# A nanobody against a plasmid maintenance system killer protein

The target is the plasmid maintenance system killer protein of Terriglobus roseus: MTWARLAINCAAAEQVNLSLTRVALHATVEGVIGSFRHAGLEKFFKSGSKAGIQPAHASRLELQLGVLNAAEGPEDMAVPGWKLHALQGKLRGHYAVSVNGNWRMVFAFDGTDAILVDYSDYH

The starting nanobody, numbered sequentially along its chain, is: EVQLVESGGGLVQAGGSLGLSCSASGLISIIVIMGWYRQAPGKQREFVARIILEDNEIYADTVKGRFTISRDNAKNTVYLQMNSLKPEDTAVYYCSSITFFRGTYWGQGTLVTVSS

A model of the two together, with the target as the first chain:
Amino acid sequence: MTWARLAINCAAAEQVNLSLTRVALHATVEGVIGSFRHAGLEKFFKSGSKAGIQPAHASRLELQLGVLNAAEGPEDMAVPGWKLHALQGKLRGHYAVSVNGNWRMVFAFDGTDAILVDYSDYH
Amino acid sequence: EVQLVESGGGLVQAGGSLGLSCSASGLISIIVIMGWYRQAPGKQREFVARIILEDNEIYADTVKGRFTISRDNAKNTVYLQMNSLKPEDTAVYYCSSITFFRGTYWGQGTLVTVSS
Repeated sequence: MTWARLAINCAAAEQVNLSLTRVALHATVEGVIGSFRHAGLEKFFKSGSKAGIQPAHASRLELQLGVLNAAEGPEDMAVPGWKLHALQGKLRGHYAVSVNGNWRMVFAFDGTDAILVDYSDYH
Repeated sequence: EVQLVESGGGLVQAGGSLGLSCSASGLISIIVIMGWYRQAPGKQREFVARIILEDNEIYADTVKGRFTISRDNAKNTVYLQMNSLKPEDTAVYYCSSITFFRGTYWGQGTLVTVSS
């Protein structure tokens, strides 16, 4: 899988900081994002494919997924401007951050692993 | 591979101050989280502070108001300013980083001793 090699070996290619905005994180990063509810977002995370997301959100989603992949808990997502908040009702135990407009990234944690990651319009 | 090097540890009297720094070098992915942990003799390693990106700072309750974490992304360096030090702060302090693509990296630690 070509994406796995790009994501893992960056020694000679640290000039690739520009390419990181277009390279999704991949499944060989152990245990930090454990599951997705949104198939298009999962494909974007694993392969960089924008087919299942709004292309205009790609840069924001990549940054938010990168922080989520590194996070040990929901408060790590409390980046200024992201409007982190706990959800209520059917999504109790979940959190959301703002992507753009009414669009949100939604997630929960199982210990230090992010799970059930979703991406939806709140209307 | 990211290499982390801590510096600034030493002996200080109770009530004093000490600044730690930690520089990241080597293979540089985007470093998303940098932080500090500490381990006193006979105790488990404990969280001290972490900074997400440039401006989301999280502290352990035992150090809030006394310790300040900051980060210089241009230098890939994280700092820990420790004020109002107590003997209970005596520990080996470890720098950590978490990169965009690869897991957690640790430094070898720097000893801080606070005498009464």

Every structure here is modeled, so each binding effect is a prediction, not a measurement.

## CDR2 and the flanking loops

The first variant changes I to Y at position 28 and N to T at position 56. Binder I28 has no steady contact, while N56 hydrogen-bonds to the backbone of target E75 and D76 and packs against A78. Engineered into the starting design, our template, the pair is predicted to loosen binding. No reliable pose emerges. Threonine may be too short for those hydrogen bonds, but either substitution could be responsible.

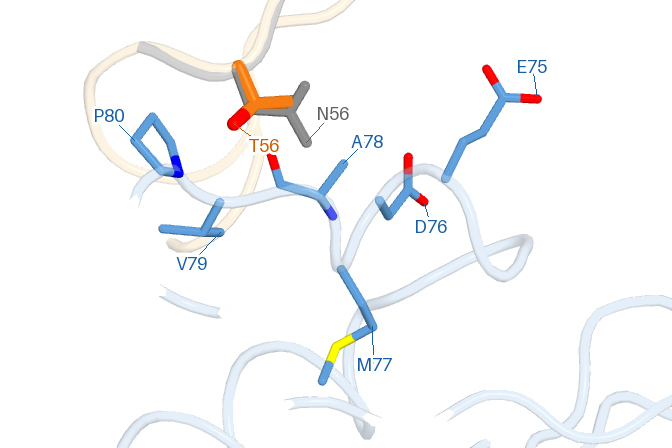
N to T at position 56 beside target E75, D76 and A78, with the old side chain gray, the new one orange and the target blue. Each close-up shows one of several predicted models, with close polar atoms joined by dashes; the discussion ignores those that don't recur across predictions.

Next come L to D at position 53 and F to Y at position 101. Binder L53 rests on target V67, V79 and W82, and F101 on V23, A24 and L25. The predicted verdict is a loss, with no trustworthy pose. Burying a charge in a nonpolar patch is usually costly, though this pair cannot assign blame.

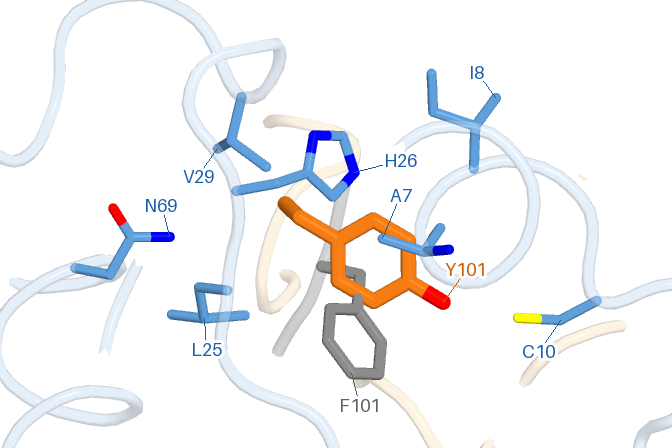
F to Y at position 101 near target L25, H26 and V29.

R to Y at position 50 replaces an arginine that forms salt bridges with target E72 and D76. For this binder, the substitution is predicted to hinder binding. The model cannot place the variant confidently, plausibly because tyrosine offers the acidic patch no positive charge.

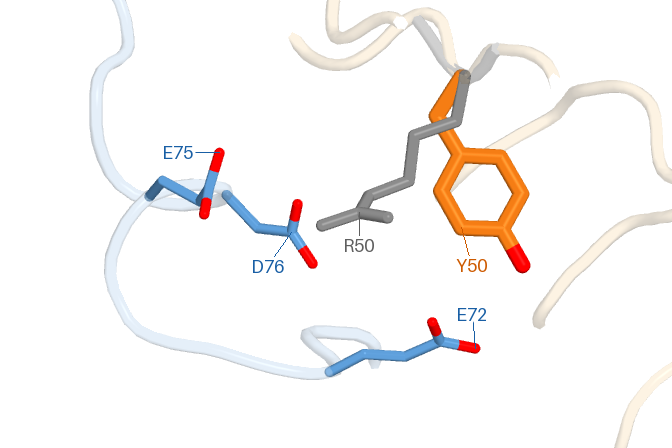
R to Y at position 50 facing target E72, E75 and D76.

Now F to Y at position 101 comes alone, altering the ring that touches target V23, A24 and L25. Its predicted binding is probably indistinguishable from the template's, which stays. The pose shifts, Y101 finds no steady partner, and binder V32 leaves target A70. This tolerance points to D53 as the likelier problem in the earlier pair.

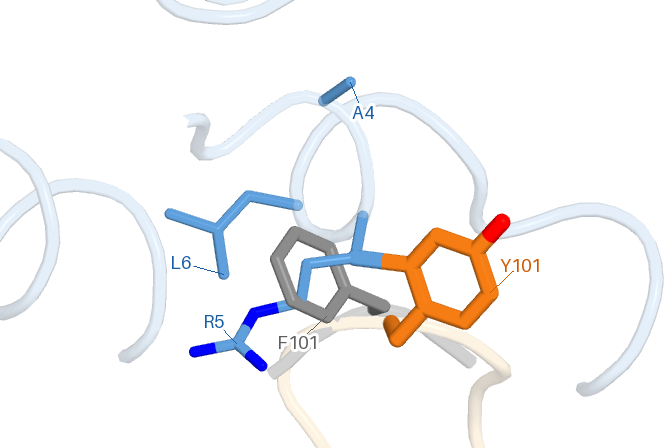
F to Y at position 101 near target A4, R5 and L6.

I to R at position 52 swaps a side chain lying against target V67 and D76. Built into the template, it loosens predicted binding and yields no dependable pose. Despite the nearby acid, this spot may lack room for a long, charged residue.

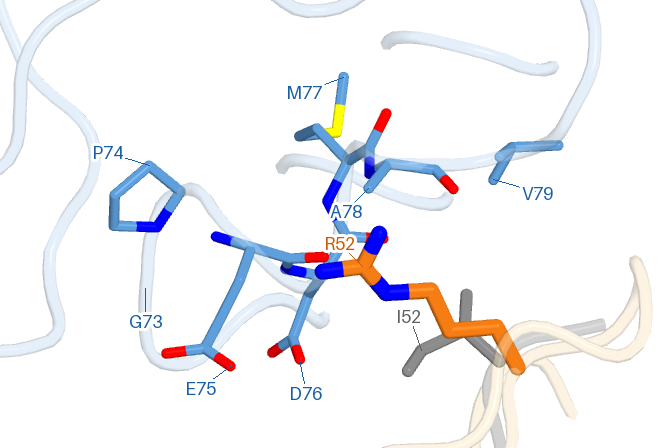
I to R at position 52 beside target E75, D76 and V79.

## CDR1 and the nonpolar contacts

I to H at position 28 alters a residue with no lasting target contact. The computed verdict is neutral, so the template stands. H28 also finds no partner, and in a shifted pose binder F101 slips off target V23 and L25.

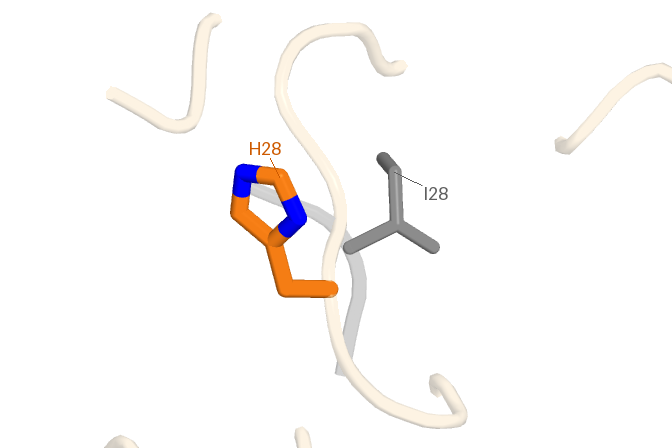
I to H at position 28, with no target residue close enough to draw.

I to V at position 28 trims the same unengaged side chain. The substitution is predicted to be binding-neutral and is not kept. The pose differs, but V28 still makes no steady contact, suggesting that this position contributes little.

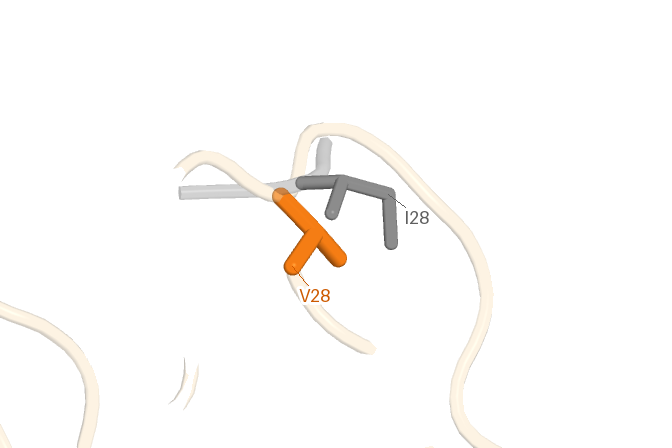
I to V at position 28, with no target residue nearby.

L to F at position 53 puts a ring where leucine meets target V67, V79 and W82. The model flags it as probably looser than the template and offers no convincing pose. Both residues are nonpolar, so size or shape likely matters too.

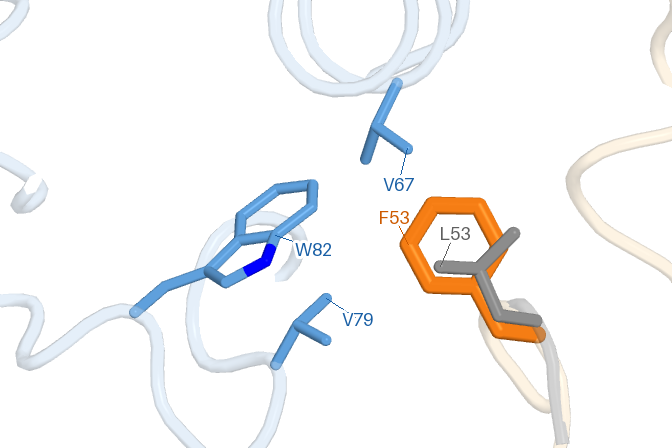
L to F at position 53 against target V67, V79 and W82.

The next variant combines V to G at position 32 with I to L at position 98. Both original residues touch target A70, and binder V32 also meets V67. Together the substitutions weaken predicted binding, leaving the pose uncertain. Glycine removes packing surface and adds flexibility, but its effect is not isolated.

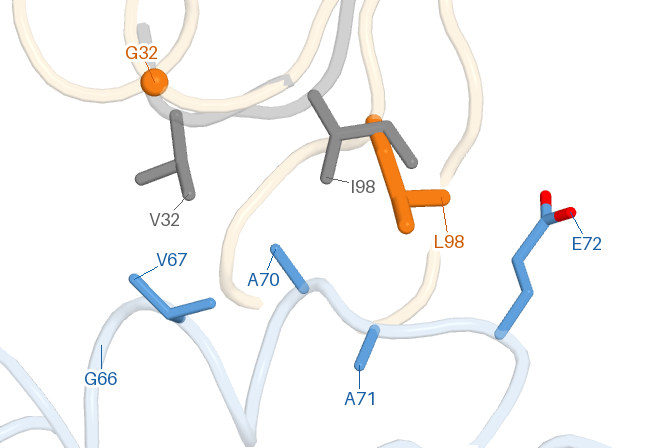
V to G at position 32 and I to L at position 98 around target V67 and A70.

## CDR3 and its neighbors

F to L at position 101 comes with G to A at position 103. Binder F101 lies on target V23, A24 and L25, while G103 has no steady partner. The predicted verdict is a gain, and this variant becomes the template. In a shifted pose, L101 has no stable contact and A103 only grazes target T28, so the contacts do not explain the improvement.

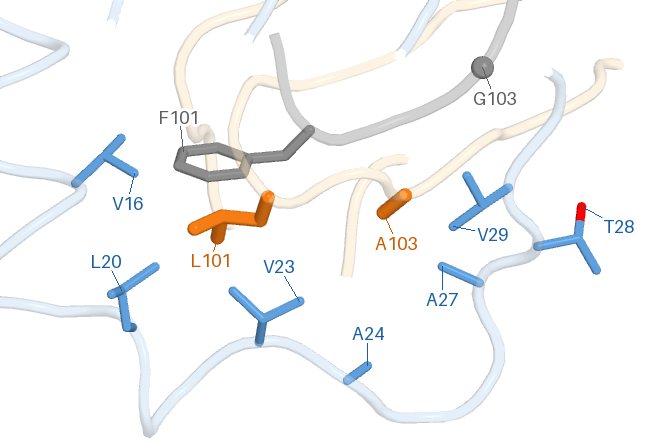
F to L at position 101 and G to A at position 103 near target V23, A24 and T28.

I to T at position 52 is paired with R to H at position 102. Binder I52 contacts target V67 and D76, and R102 leans on V29 and N69. For this binder, the pair is expected to hinder binding severely. No credible pose remains. Added polarity at 52, shorter reach at 102, or both could be the cause.

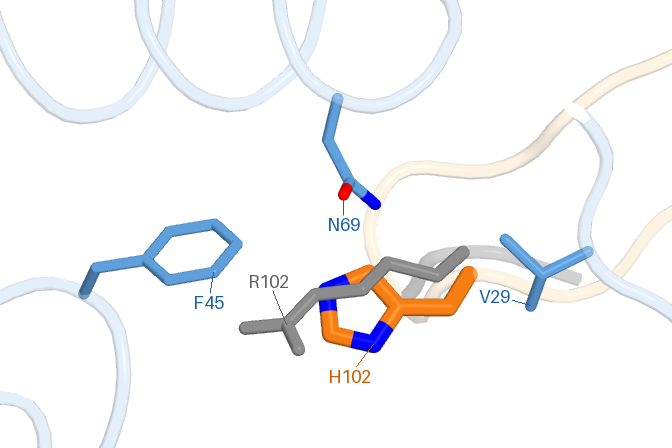
R to H at position 102 near target V29, F45 and N69.

Next are S to A at position 29 and L to I at position 53. Binder S29 has no steady contact, whereas L53 now nestles among target L63, V67, V79 and W82. The prediction is probably looser binding than the template's. The pose shifts, A29 stays unengaged, and I53 keeps its partners except V79. Leucine's branching may fit better, although A29 is not ruled out.

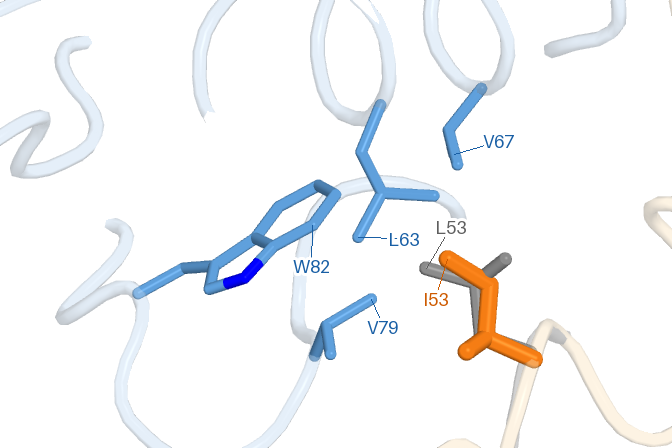
L to I at position 53 among target L63, V67, V79 and W82.

I to Y at position 98 enlarges a residue resting on target A70. Engineered into the template, it roughly preserves predicted binding and is not carried forward. Y98 keeps A70 and hydrogen-bonds to target N69, while binder R50 gains packing with E72. The shift also separates binder I58 from target D76 and binder R102 from N69, so gains and losses may cancel.

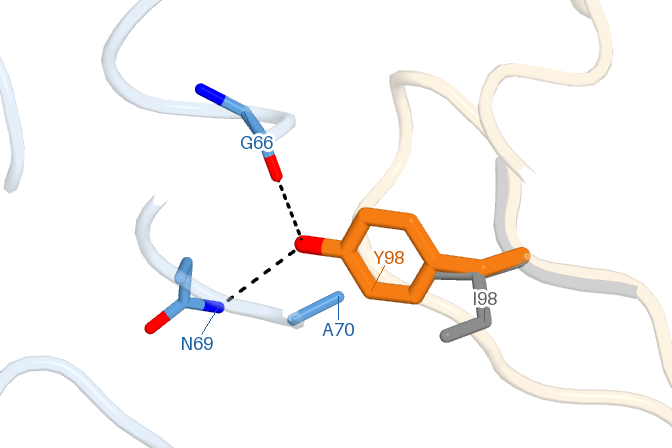
I to Y at position 98 beside target G66, N69 and A70.

A to Q at position 103 replaces the alanine that brushes target T28. The computed verdict is a large gain, giving a new template. Q103 itself makes no steady contact, but the pose shifts. Binder L101 reaches target T28, and binder R102 trades packing on N69 for hydrogen bonds to the backbone of A71 and T112. Binder R50 loses its salt bridge to target E72. The benefit is probably indirect, through repositioning of CDR3.

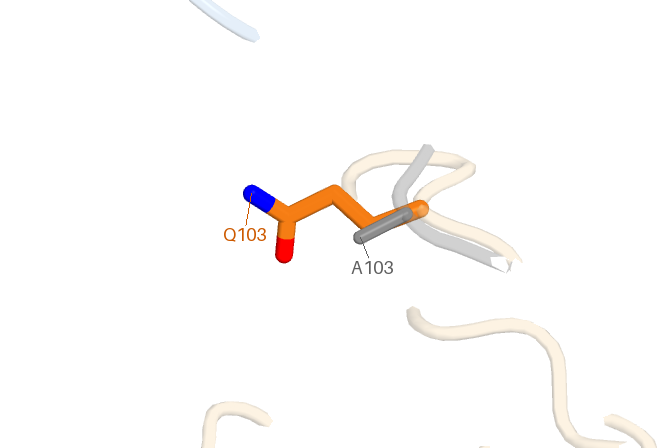
A to Q at position 103, with no target residue within drawing range.

## Around the target's helices

I to T at position 30 accompanies I to N at position 58. Binder I30 touches target L6, and I58 lies along E75 and D76. The pair is predicted to hinder binding. In the shifted pose, T30 loses its contact and N58 only skims both acids. Binder R50 regains its bridge to target E72, apparently too little to offset the lost packing.

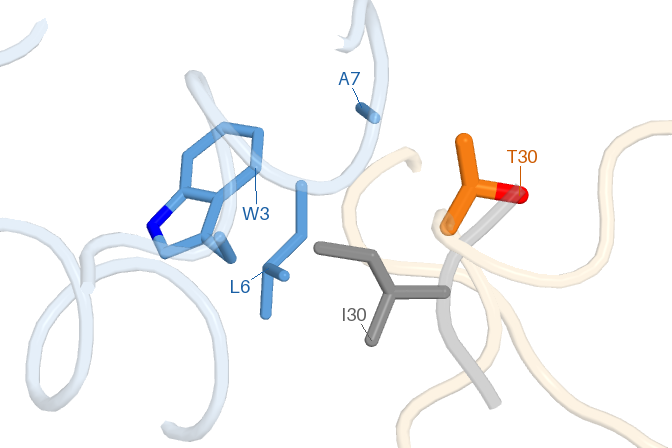
I to T at position 30 near target W3, L6 and A7.

I to V at position 52 shortens a side chain now touching only target D76. The model flags it as probably tighter, and it becomes the template. V52 keeps D76, while the pose shifts and binder R102 loses packing against target T112. The contacts offer no clear explanation, though a compact nonpolar residue may sit more comfortably here.

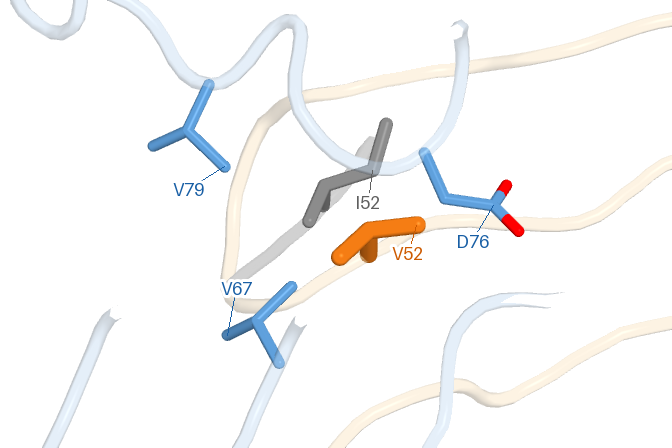
I to V at position 52 beside target V67, D76 and V79.

F to R at position 100 comes with L to F at position 101. Binder F100 packs against target G66 and hydrogen-bonds through its backbone to N69, which L101 only brushes. Engineered into the template, the pair tightens predicted binding and is kept. R100 retains both contacts and adds a salt bridge to target E62, while F101 settles on T28. As the pose shifts, binder V52 regains target V67, and binder V32 and R102 leave A70. The charge pair and the ring packing could each contribute.

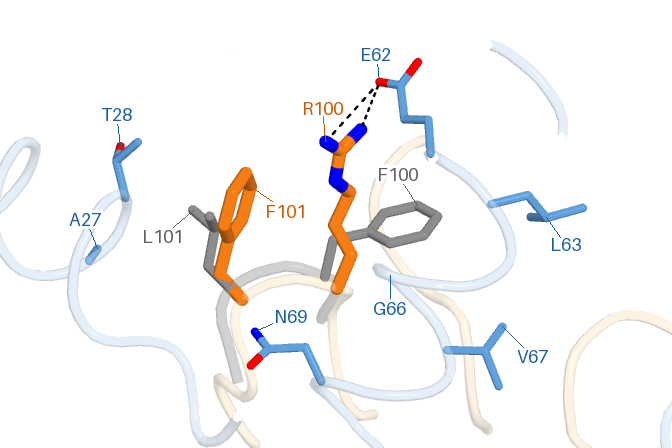
F to R at position 100 and L to F at position 101 near target T28, E62, G66 and N69.

## What the target asks of a binder

That variant is the best overall, with a confidently modeled interface and predicted binding far better than the start's. It carries V52, R100 and Q103, with F101 restored: EVQLVESGGGLVQAGGSLGLSCSASGLISIIVIMGWYRQAPGKQREFVARIVLEDNEIYADTVKGRFTISRDNAKNTVYLQMNSLKPEDTAVYYCSSITRFRQTYWGQGTLVTVSS

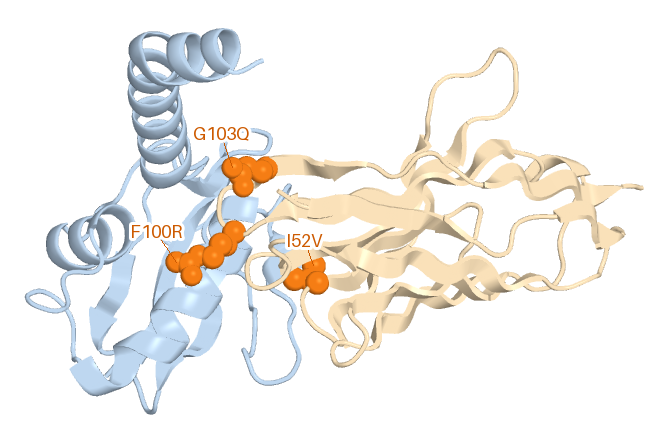
The final complex, with the target pale blue, the binder pale orange and side chains that differ from the start as orange spheres.

The predictions favor a closely fitted nonpolar center. Binder L53 sits against target L63, V67, V79 and W82, with compact V52 and V32 on V67, and I33 and I98 on A70.

Around that center, they favor arginines facing acids: binder R50 with target E75 and D76, R100 with E62, and R102 with D113. Binder R102 also hydrogen-bonds to target A71 and T112, and binder N56 to the backbone of E75 and D76. Binder I58 and F101 add packing on target E75 and T28, while Q103 seems to help indirectly.

The models argue against tyrosine at binder position 50, arginine at 52 and phenylalanine at 53. With less certainty, because these changes came in pairs, they also disfavor other replacements for L53, polar residues at 30, 52 or 58, and shortening V32, N56 or R102.